The target is the zinc uptake regulation protein ZUR from Caenispirillum salinarum.

Target sequence: MSSRLRTAGPFPGPDHDHAACVTRGLDAAEARCAEAGARLTPLRKRVLELLLAEGHRAVGAYDLLDRLADTDDGGKRPAPPAVYRALDFLVDQGLAHRLASVNAFIGCAWPDAAHRPQFLICRDCRAVAELDGGGLARNLDAAAEAAGFTLLDAVVEVGGLCPRCRPDETSDPDAASA

Starting minibinder sequence: GPSVSIDEPIQNRVRPFGAPEPRPLEFRGLRLESASEDELVFSIRSADGSSRFEVTLFLRRRPR

In silico complex, binder last:
Amino acid sequence: MSSRLRTAGPFPGPDHDHAACVTRGLDAAEARCAEAGARLTPLRKRVLELLLAEGHRAVGAYDLLDRLADTDDGGKRPAPPAVYRALDFLVDQGLAHRLASVNAFIGCAWPDAAHRPQFLICRDCRAVAELDGGGLARNLDAAAEAAGFTLLDAVVEVGGLCPRCRPDETSDPDAASA
Amino acid sequence: GPSVSIDEPIQNRVRPFGAPEPRPLEFRGLRLESASEDELVFSIRSADGSSRFEVTLFLRRRPR
Repeated sequence: MSSRLRTAGPFPGPDHDHAACVTRGLDAAEARCAEAGARLTPLRKRVLELLLAEGHRAVGAYDLLDRLADTDDGGKRPAPPAVYRALDFLVDQGLAHRLASVNAFIGCAWPDAAHRPQFLICRDCRAVAELDGGGLARNLDAAAEAAGFTLLDAVVEVGGLCPRCRPDETSDPDAASA
Repeated sequence: GPSVSIDEPIQNRVRPFGAPEPRPLEFRGLRLESASEDELVFSIRSADGSSRFEVTLFLRRRPR
């Protein structure tokens, strides 16, 4: 039975074909690191792989540490400072994004260098989608300038509730009769 | 304080992570709610008004 029962709306919901996205993201990461003269160490690669495997959900650092401990069947779990350094490296290389509003991370399956990151985030379950197109970015830039800001470097986070996390507005007849 | 709002439709697309099919996504009613040195916070709605969103523009500062 598919767990994907409600697919409408802007948030990601599909539960198939993540394996190809993980492979593509890891291949792109190897290429980017080679170009930059940086090394995608086994820990950095494993952290990125876990982020990409959760692709539609942002992963908090503590959750990531727990998953690294669970998936490391042959060695010691990595020390937390090493994981934080790996996350910093991935963010610095544009291979992952820190989502400040939910204090979590998401892997970048399509590391395009030319645009400002824009994310749509469910504040309850951390489901994430990437916004594309310039409409919101242009309007935010215009609004920031009107408010007296000069923008240099910015990340856009749009927080809301996905369909699974929204209050049940259609199944509460008492709320409708109020 | 300064009031900034944009009532015209705002056209974007959304791509769920890893999905090949982006979808159109329209916003309306962008309004600046607060401003600090590190972030601007806006409110915005879906086109049909059924969903509310909080938009945070995080200002990343570089050393001079």

All structures here are computed, and the effect of each sequence change is inferred from those predictions, with nothing measured.

The first candidate, L30Y+S36V, makes predicted binding much weaker. In the starting design, the binder's Leu30 sits on a strand and rests against Asn139 and Leu140 of a target helix, while its Ser36, in a loop, only grazes the target's Phe149. The candidate cannot be placed reliably on the target, so its contacts are unknown. A bulky tyrosine may fit poorly against the helix, but the two substitutions come together and neither can be blamed alone.

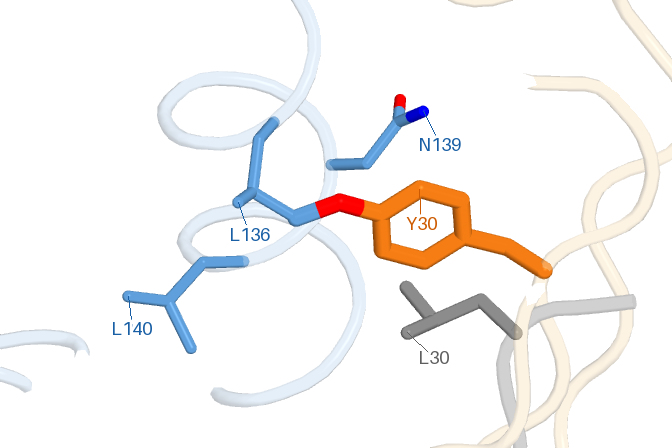
L30Y beside the target's Leu136, Asn139 and Leu140, with the old side chain in gray, the new one in orange and target residues in blue. In every panel, a dashed line is a polar contact in that particular model; a bond that most other predictions lack is treated as absent in the text.

With R13E, computed binding stays about the same. The binder's Arg13 lies against the target's Asp132, and their backbones share a hydrogen bond. Glutamate keeps both interactions, although it puts a negative charge near the aspartate. Meanwhile the binder's Arg15 forms a salt bridge with Asp132, which may offset the repulsion. A backbone bond can survive even a reversal of side-chain charge. The starting design remains the running best.

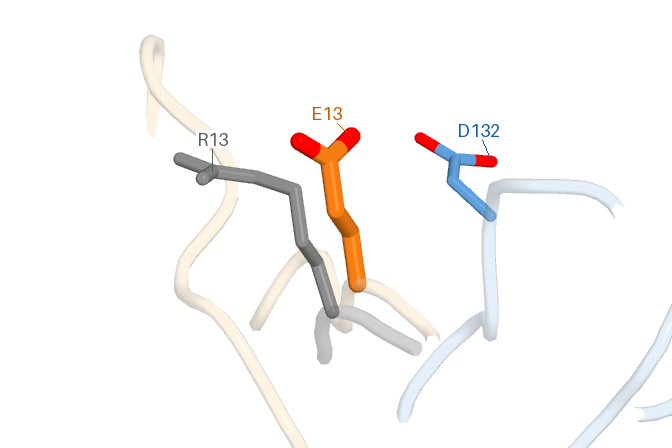
R13E next to the target's Asp132.

S50L also leaves predicted binding essentially unchanged. The binder's Ser50 is in a loop that just brushes the target's Arg166, and leucine makes no more contact than serine does. A larger hydrophobic side chain generally helps only when it has a surface to bury itself against. The substitution is not kept.

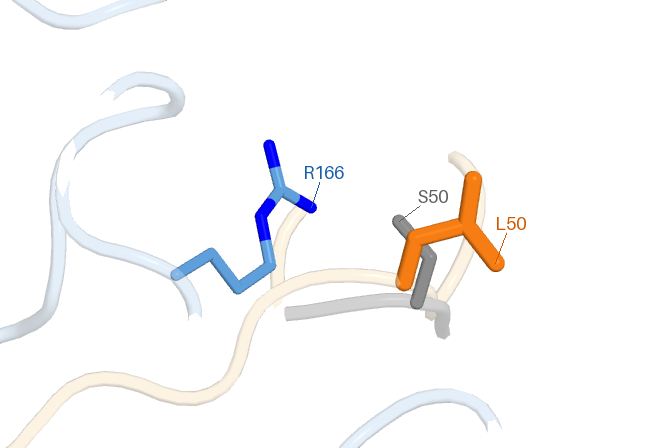
S50L near the target's Arg166.

One position along, S51L sends computed binding down. The binder's Ser51, on its last strand, makes a hydrogen bond to the target's Arg166. Leucine can lie against the arginine but has no polar side-chain group to continue that bond. The binder's Arg15 gains contacts with the target's Trp110 and Asp132, yet the candidate still falls behind and is dropped. The lost hydrogen bond is the likely cost.

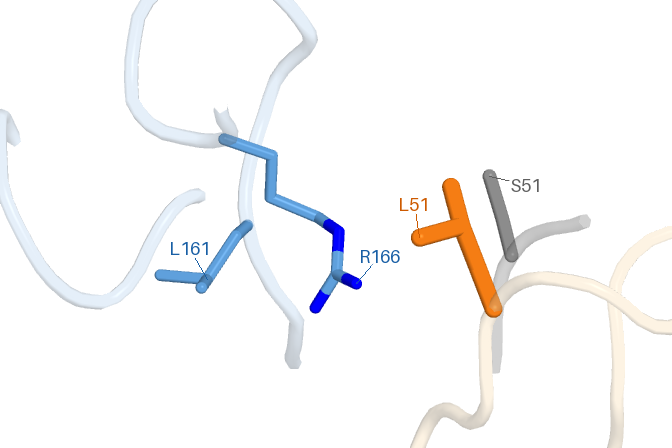
S51L with the target's Leu161 and Arg166.

Predicted binding is much weaker for F53L. On the same binder strand, Phe53 covers the target's Leu120, Val158 and Gly159. With leucine there, the prediction yields no dependable arrangement of the complex. Glycine has no side chain, so it leaves a stretch of target strand open to a broad, flat ring. Leucine is hydrophobic too, but smaller and branched, which suggests that size and shape matter here. Phe53 stays.

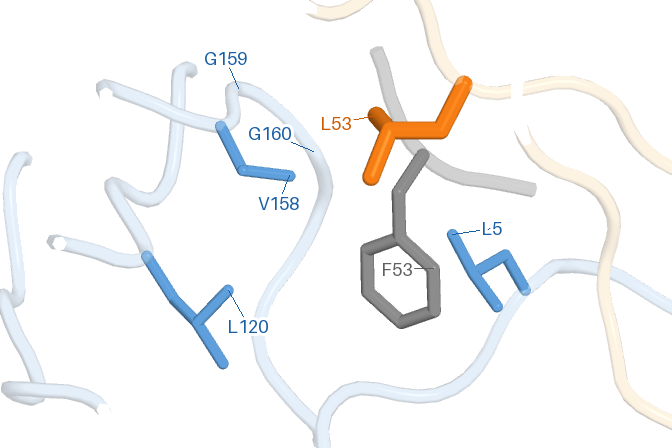
F53L among the target's Leu5, Leu120, Val158, Gly159 and Gly160.

For F17L+F53E, computed binding goes down sharply. The binder's Phe17 extends from a loop to the target's His18, Gly55, His56 and Ala109, a separate patch from the one beneath Phe53. This candidate removes both rings and introduces a charge at a largely nonpolar site, and it has no trustworthy placement. Since changing position 53 alone can be this damaging, the result says little about leucine at 17. Neither substitution is kept.

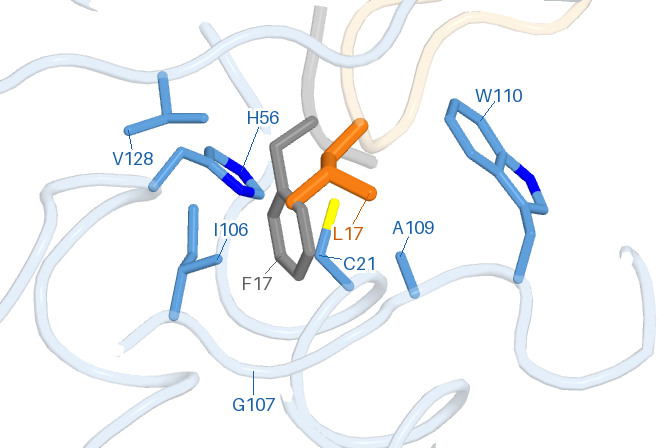
F17L with nearby target residues, including Cys21, His56, Ala109 and Trp110.

L57V makes predicted binding stronger. The binder's Leu57, further along the last strand, touches the target's Leu151 and Ala154. Valine keeps Leu151, gives up Ala154 and picks up Leu140 on the helix, while the binder's Val4 gains contact with the target's Ala146. Valine branches at its beta carbon and is well suited to strands, and its shorter side chain may let the binder settle more snugly against the helix. This candidate becomes the running best.

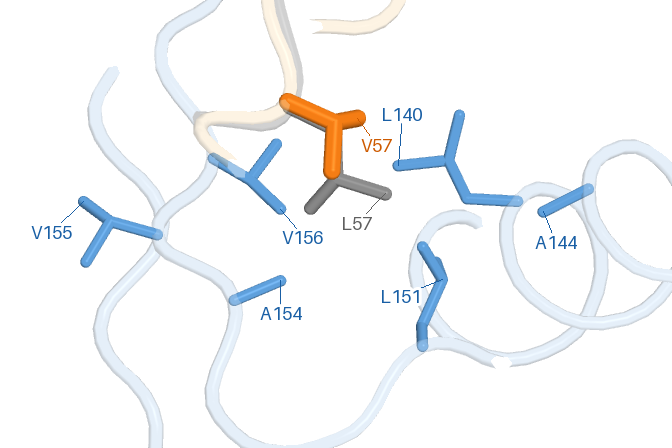
L57V among the target's Leu140, Ala144, Leu151, Ala154, Val155 and Val156.

Computed binding goes up with N12D+R13E, added on top of L57V. The binder's Asn12, on its second strand, hydrogen bonds to the backbone of the target's Asp132, Gly133 and Leu136. Aspartate instead bonds to the backbone of Gly133, Gly134, Gly135 and Leu136, where a target loop runs into the helix. The start of a helix exposes backbone NH groups and carries a partial positive charge, a natural setting for a carboxylate. The binder's Glu13 keeps the backbone bond to Asp132, despite their like charges, and now leans on Gly133.

Elsewhere, the binder's Val57 gains the target's Val156, while its Ile10 loses Leu136 and its Gln11 loses a backbone bond to Gly135. R13E alone was neutral in the starting design, which points toward Asp12 as the source of the gain, though N12D is never tested by itself. Both substitutions join L57V in the running best.

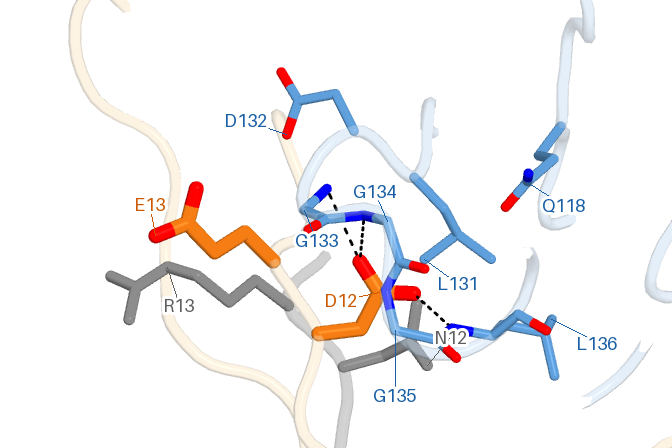
N12D and R13E beside the target's Gln118 and the stretch from Leu131 to Leu136.

S51Q has no clear effect on predicted binding. Like the binder's Ser51, glutamine hydrogen bonds to the target's Arg166. It also lies along that arginine and reaches the backbone of the target's Leu161, but these additions bring no evident advantage, and serine stays. Taken with S51L, the result suggests that the ability to hydrogen bond matters more here than side-chain length.

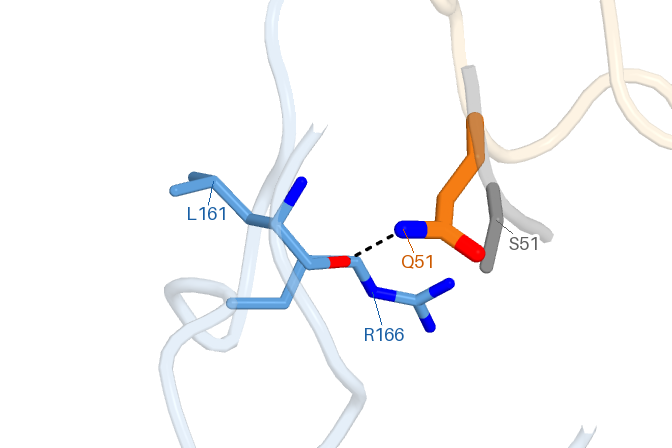
S51Q with the target's Leu161 and Arg166.

Computed binding holds about level for R52P+T56I. The binder's Arg52 has only marginal contact with the target's Gly159 and Gly160, and proline has no consistent contact at all. At binder position 56, isoleucine preserves threonine's backbone hydrogen bond with the target's Glu157. Proline often disrupts strands, but it appears tolerated in this pair, perhaps because Arg52 makes no backbone bond to the target. The running best is unchanged.

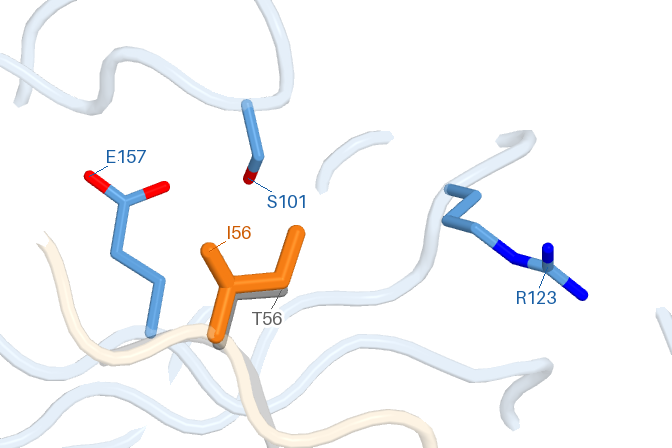
T56I near the target's Ser101, Arg123 and Glu157.

P16E leaves predicted binding much as it was. The binder's Pro16, in a loop, rests against the target's Pro12, and glutamate does the same. Its methylene groups can plausibly supply that contact, while its charge finds no partner. The substitution is not carried forward.

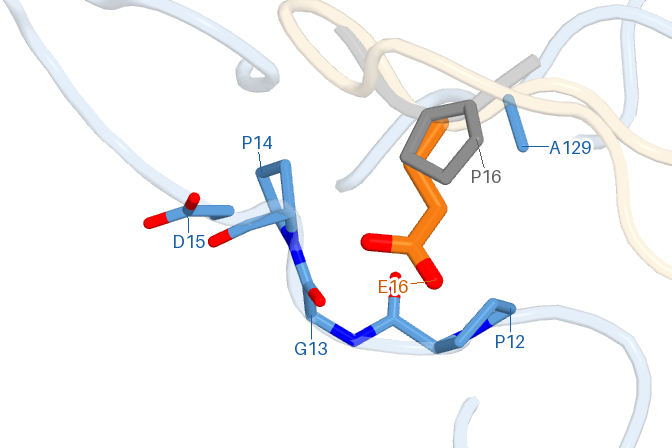
P16E beside the target's Pro12, Gly13, Pro14, Asp15 and Ala129.

With F58Y, computed binding is again about the same. The binder's Phe58 lies against the target's Ala100, Val155 and Glu157 and shares a backbone bond with Val155. Tyrosine retains all of this and adds a hydrogen bond to the backbone of the target's Ser101, while the binder's Arg62 picks up the target's Leu152. A new hydrogen bond may do little more than replace one to water. Either ring seems acceptable, and Phe58 stays.

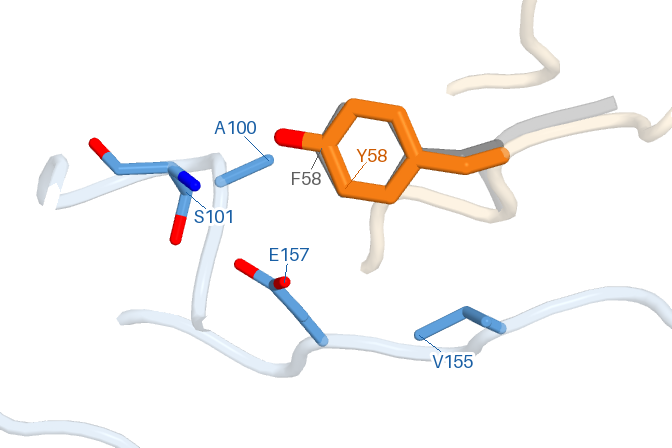
F58Y with the target's Ala100, Ser101, Val155 and Glu157.

F42K brings a large drop in computed binding. The binder's Phe42 projects from a strand onto Leu140 and Ala143, on the hydrophobic face of the target helix. With lysine, the complex can no longer be modelled with confidence. The probable reason is that a ring suited to this face is replaced by a flexible chain whose charge is costly to bury. The candidate is discarded.

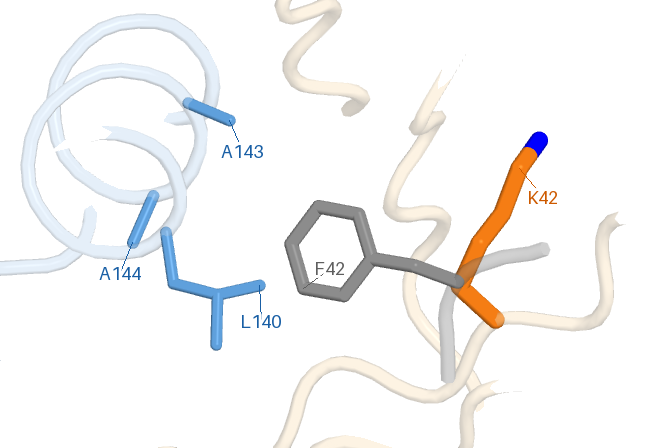
F42K near the target's Leu140, Ala143 and Ala144, with the variant laid onto the earlier design's pose.

Predicted binding is weaker with R15Q+F53Q. In the running best, the binder's Arg15 lies against the target's Trp110, forms a salt bridge with Asp132 and shares a backbone bond with Glu130. Glutamine only skims Glu130 and Asp132. At binder position 53, glutamine loses the target's Leu120 and keeps just faint contact with Val158, Gly159 and Gly160.

Other contacts shift too: the binder's Asp48 gains a salt bridge with the target's Arg166, for example, while its Pro16, Phe17 and Ala35 lose the target's Pro12, Gly55 and Phe149, respectively. Both substitutions remove interactions, so the decline cannot be assigned to one, and neither is kept. The contacts do not explain why this pair suffers less than F53L did.

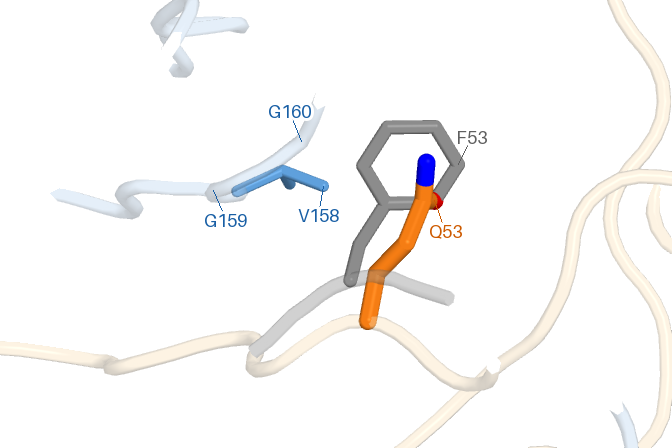
F53Q near the target's Val158, Gly159 and Gly160, with the old binder laid onto the new pose.

S36Q makes no appreciable difference to computed binding. The binder's Ser36 sits at the fringe of the target's Phe149, and the longer glutamine engages it no further. This loop position seems to contribute little to the interface, and serine is retained.

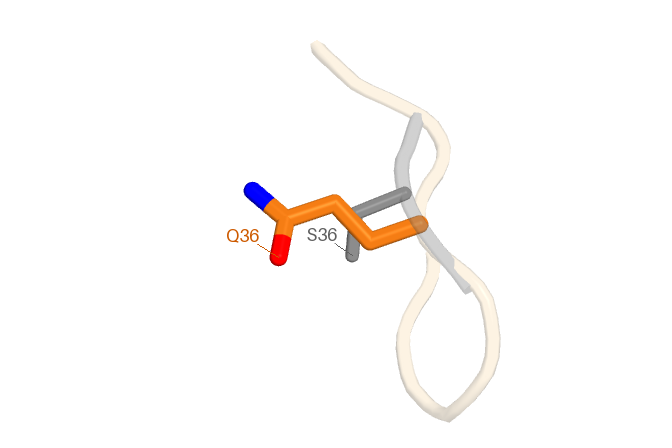
S36Q, with no target residue close enough to be drawn.

With A19P, computed binding goes down. The binder's Ala19 is a loop residue in slight contact with the target's Trp110, and proline loses even that. Nearby, the binder's Val14, Pro16 and Phe17 lose the target's Leu131, Pro12 and Gly55, respectively. New contacts from the binder's Asp12 to Leu131 and from its Arg15 to Glu130, including a salt bridge, do not compensate. Proline restricts the backbone, so it may reshape the loop and displace neighbours that do more of the work. Ala19 stays.

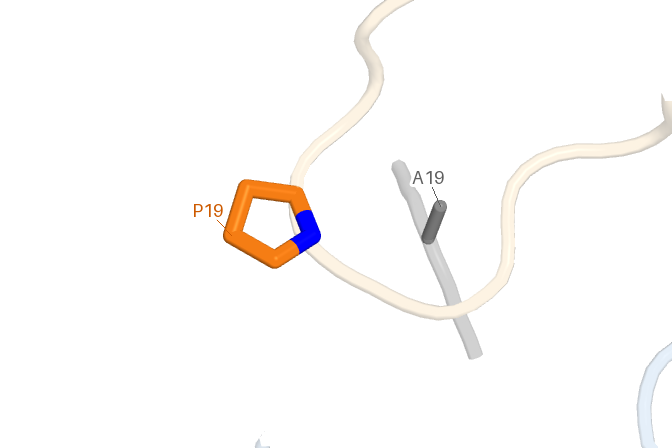
A19P, with the old binder laid onto the new pose and no target residue close enough to be drawn.

The best design overall carries N12D+R13E+L57V. Its predicted binding is stronger than that of the starting design, and its interface is modelled with confidence.

Final sequence: GPSVSIDEPIQDEVRPFGAPEPRPLEFRGLRLESASEDELVFSIRSADGSSRFEVTVFLRRRPR

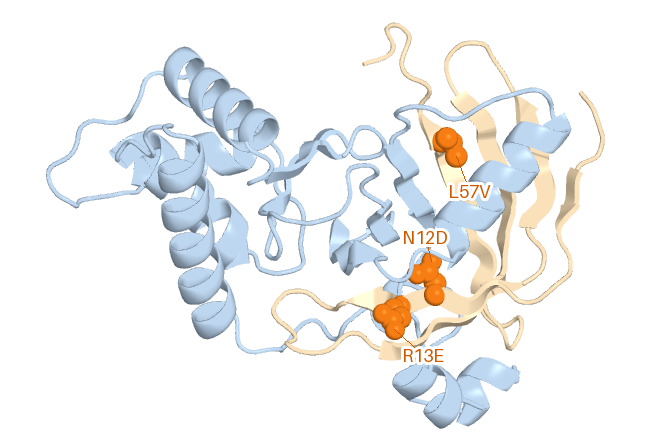
The final complex, with the target in pale blue, the binder in pale orange and the side chains that differ from the start as orange spheres.

For this target, the predictions favor a binder that combines backbone pairing with well-fitted hydrophobic side chains. Binder positions 54, 56 and 58 pair with the target's Gly159, Glu157 and Val155, and positions 13 and 15 with its Asp132 and Glu130. Phenylalanine is preferred at binder position 53, over the target's Leu120 and Val158 to Gly160, and at 42, against its Leu140 and Ala143. A compact valine suits position 57, while either phenylalanine or tyrosine serves at 58.

Among the binder's polar residues, the predictions favor Asp12, together with Glu13, at the start of the target helix, and a hydrogen-bonding side chain at 51 facing the target's Arg166. The binder's Arg15, Phe17 and Leu30 are prudent to retain, although each is changed only in a pair. Its positions 16, 36 and 50 accept the alternatives tested without gain. The changes to avoid, by these predictions, are losing the ring at 53, placing lysine at 42, putting leucine at 51 and stiffening the loop with proline at 19.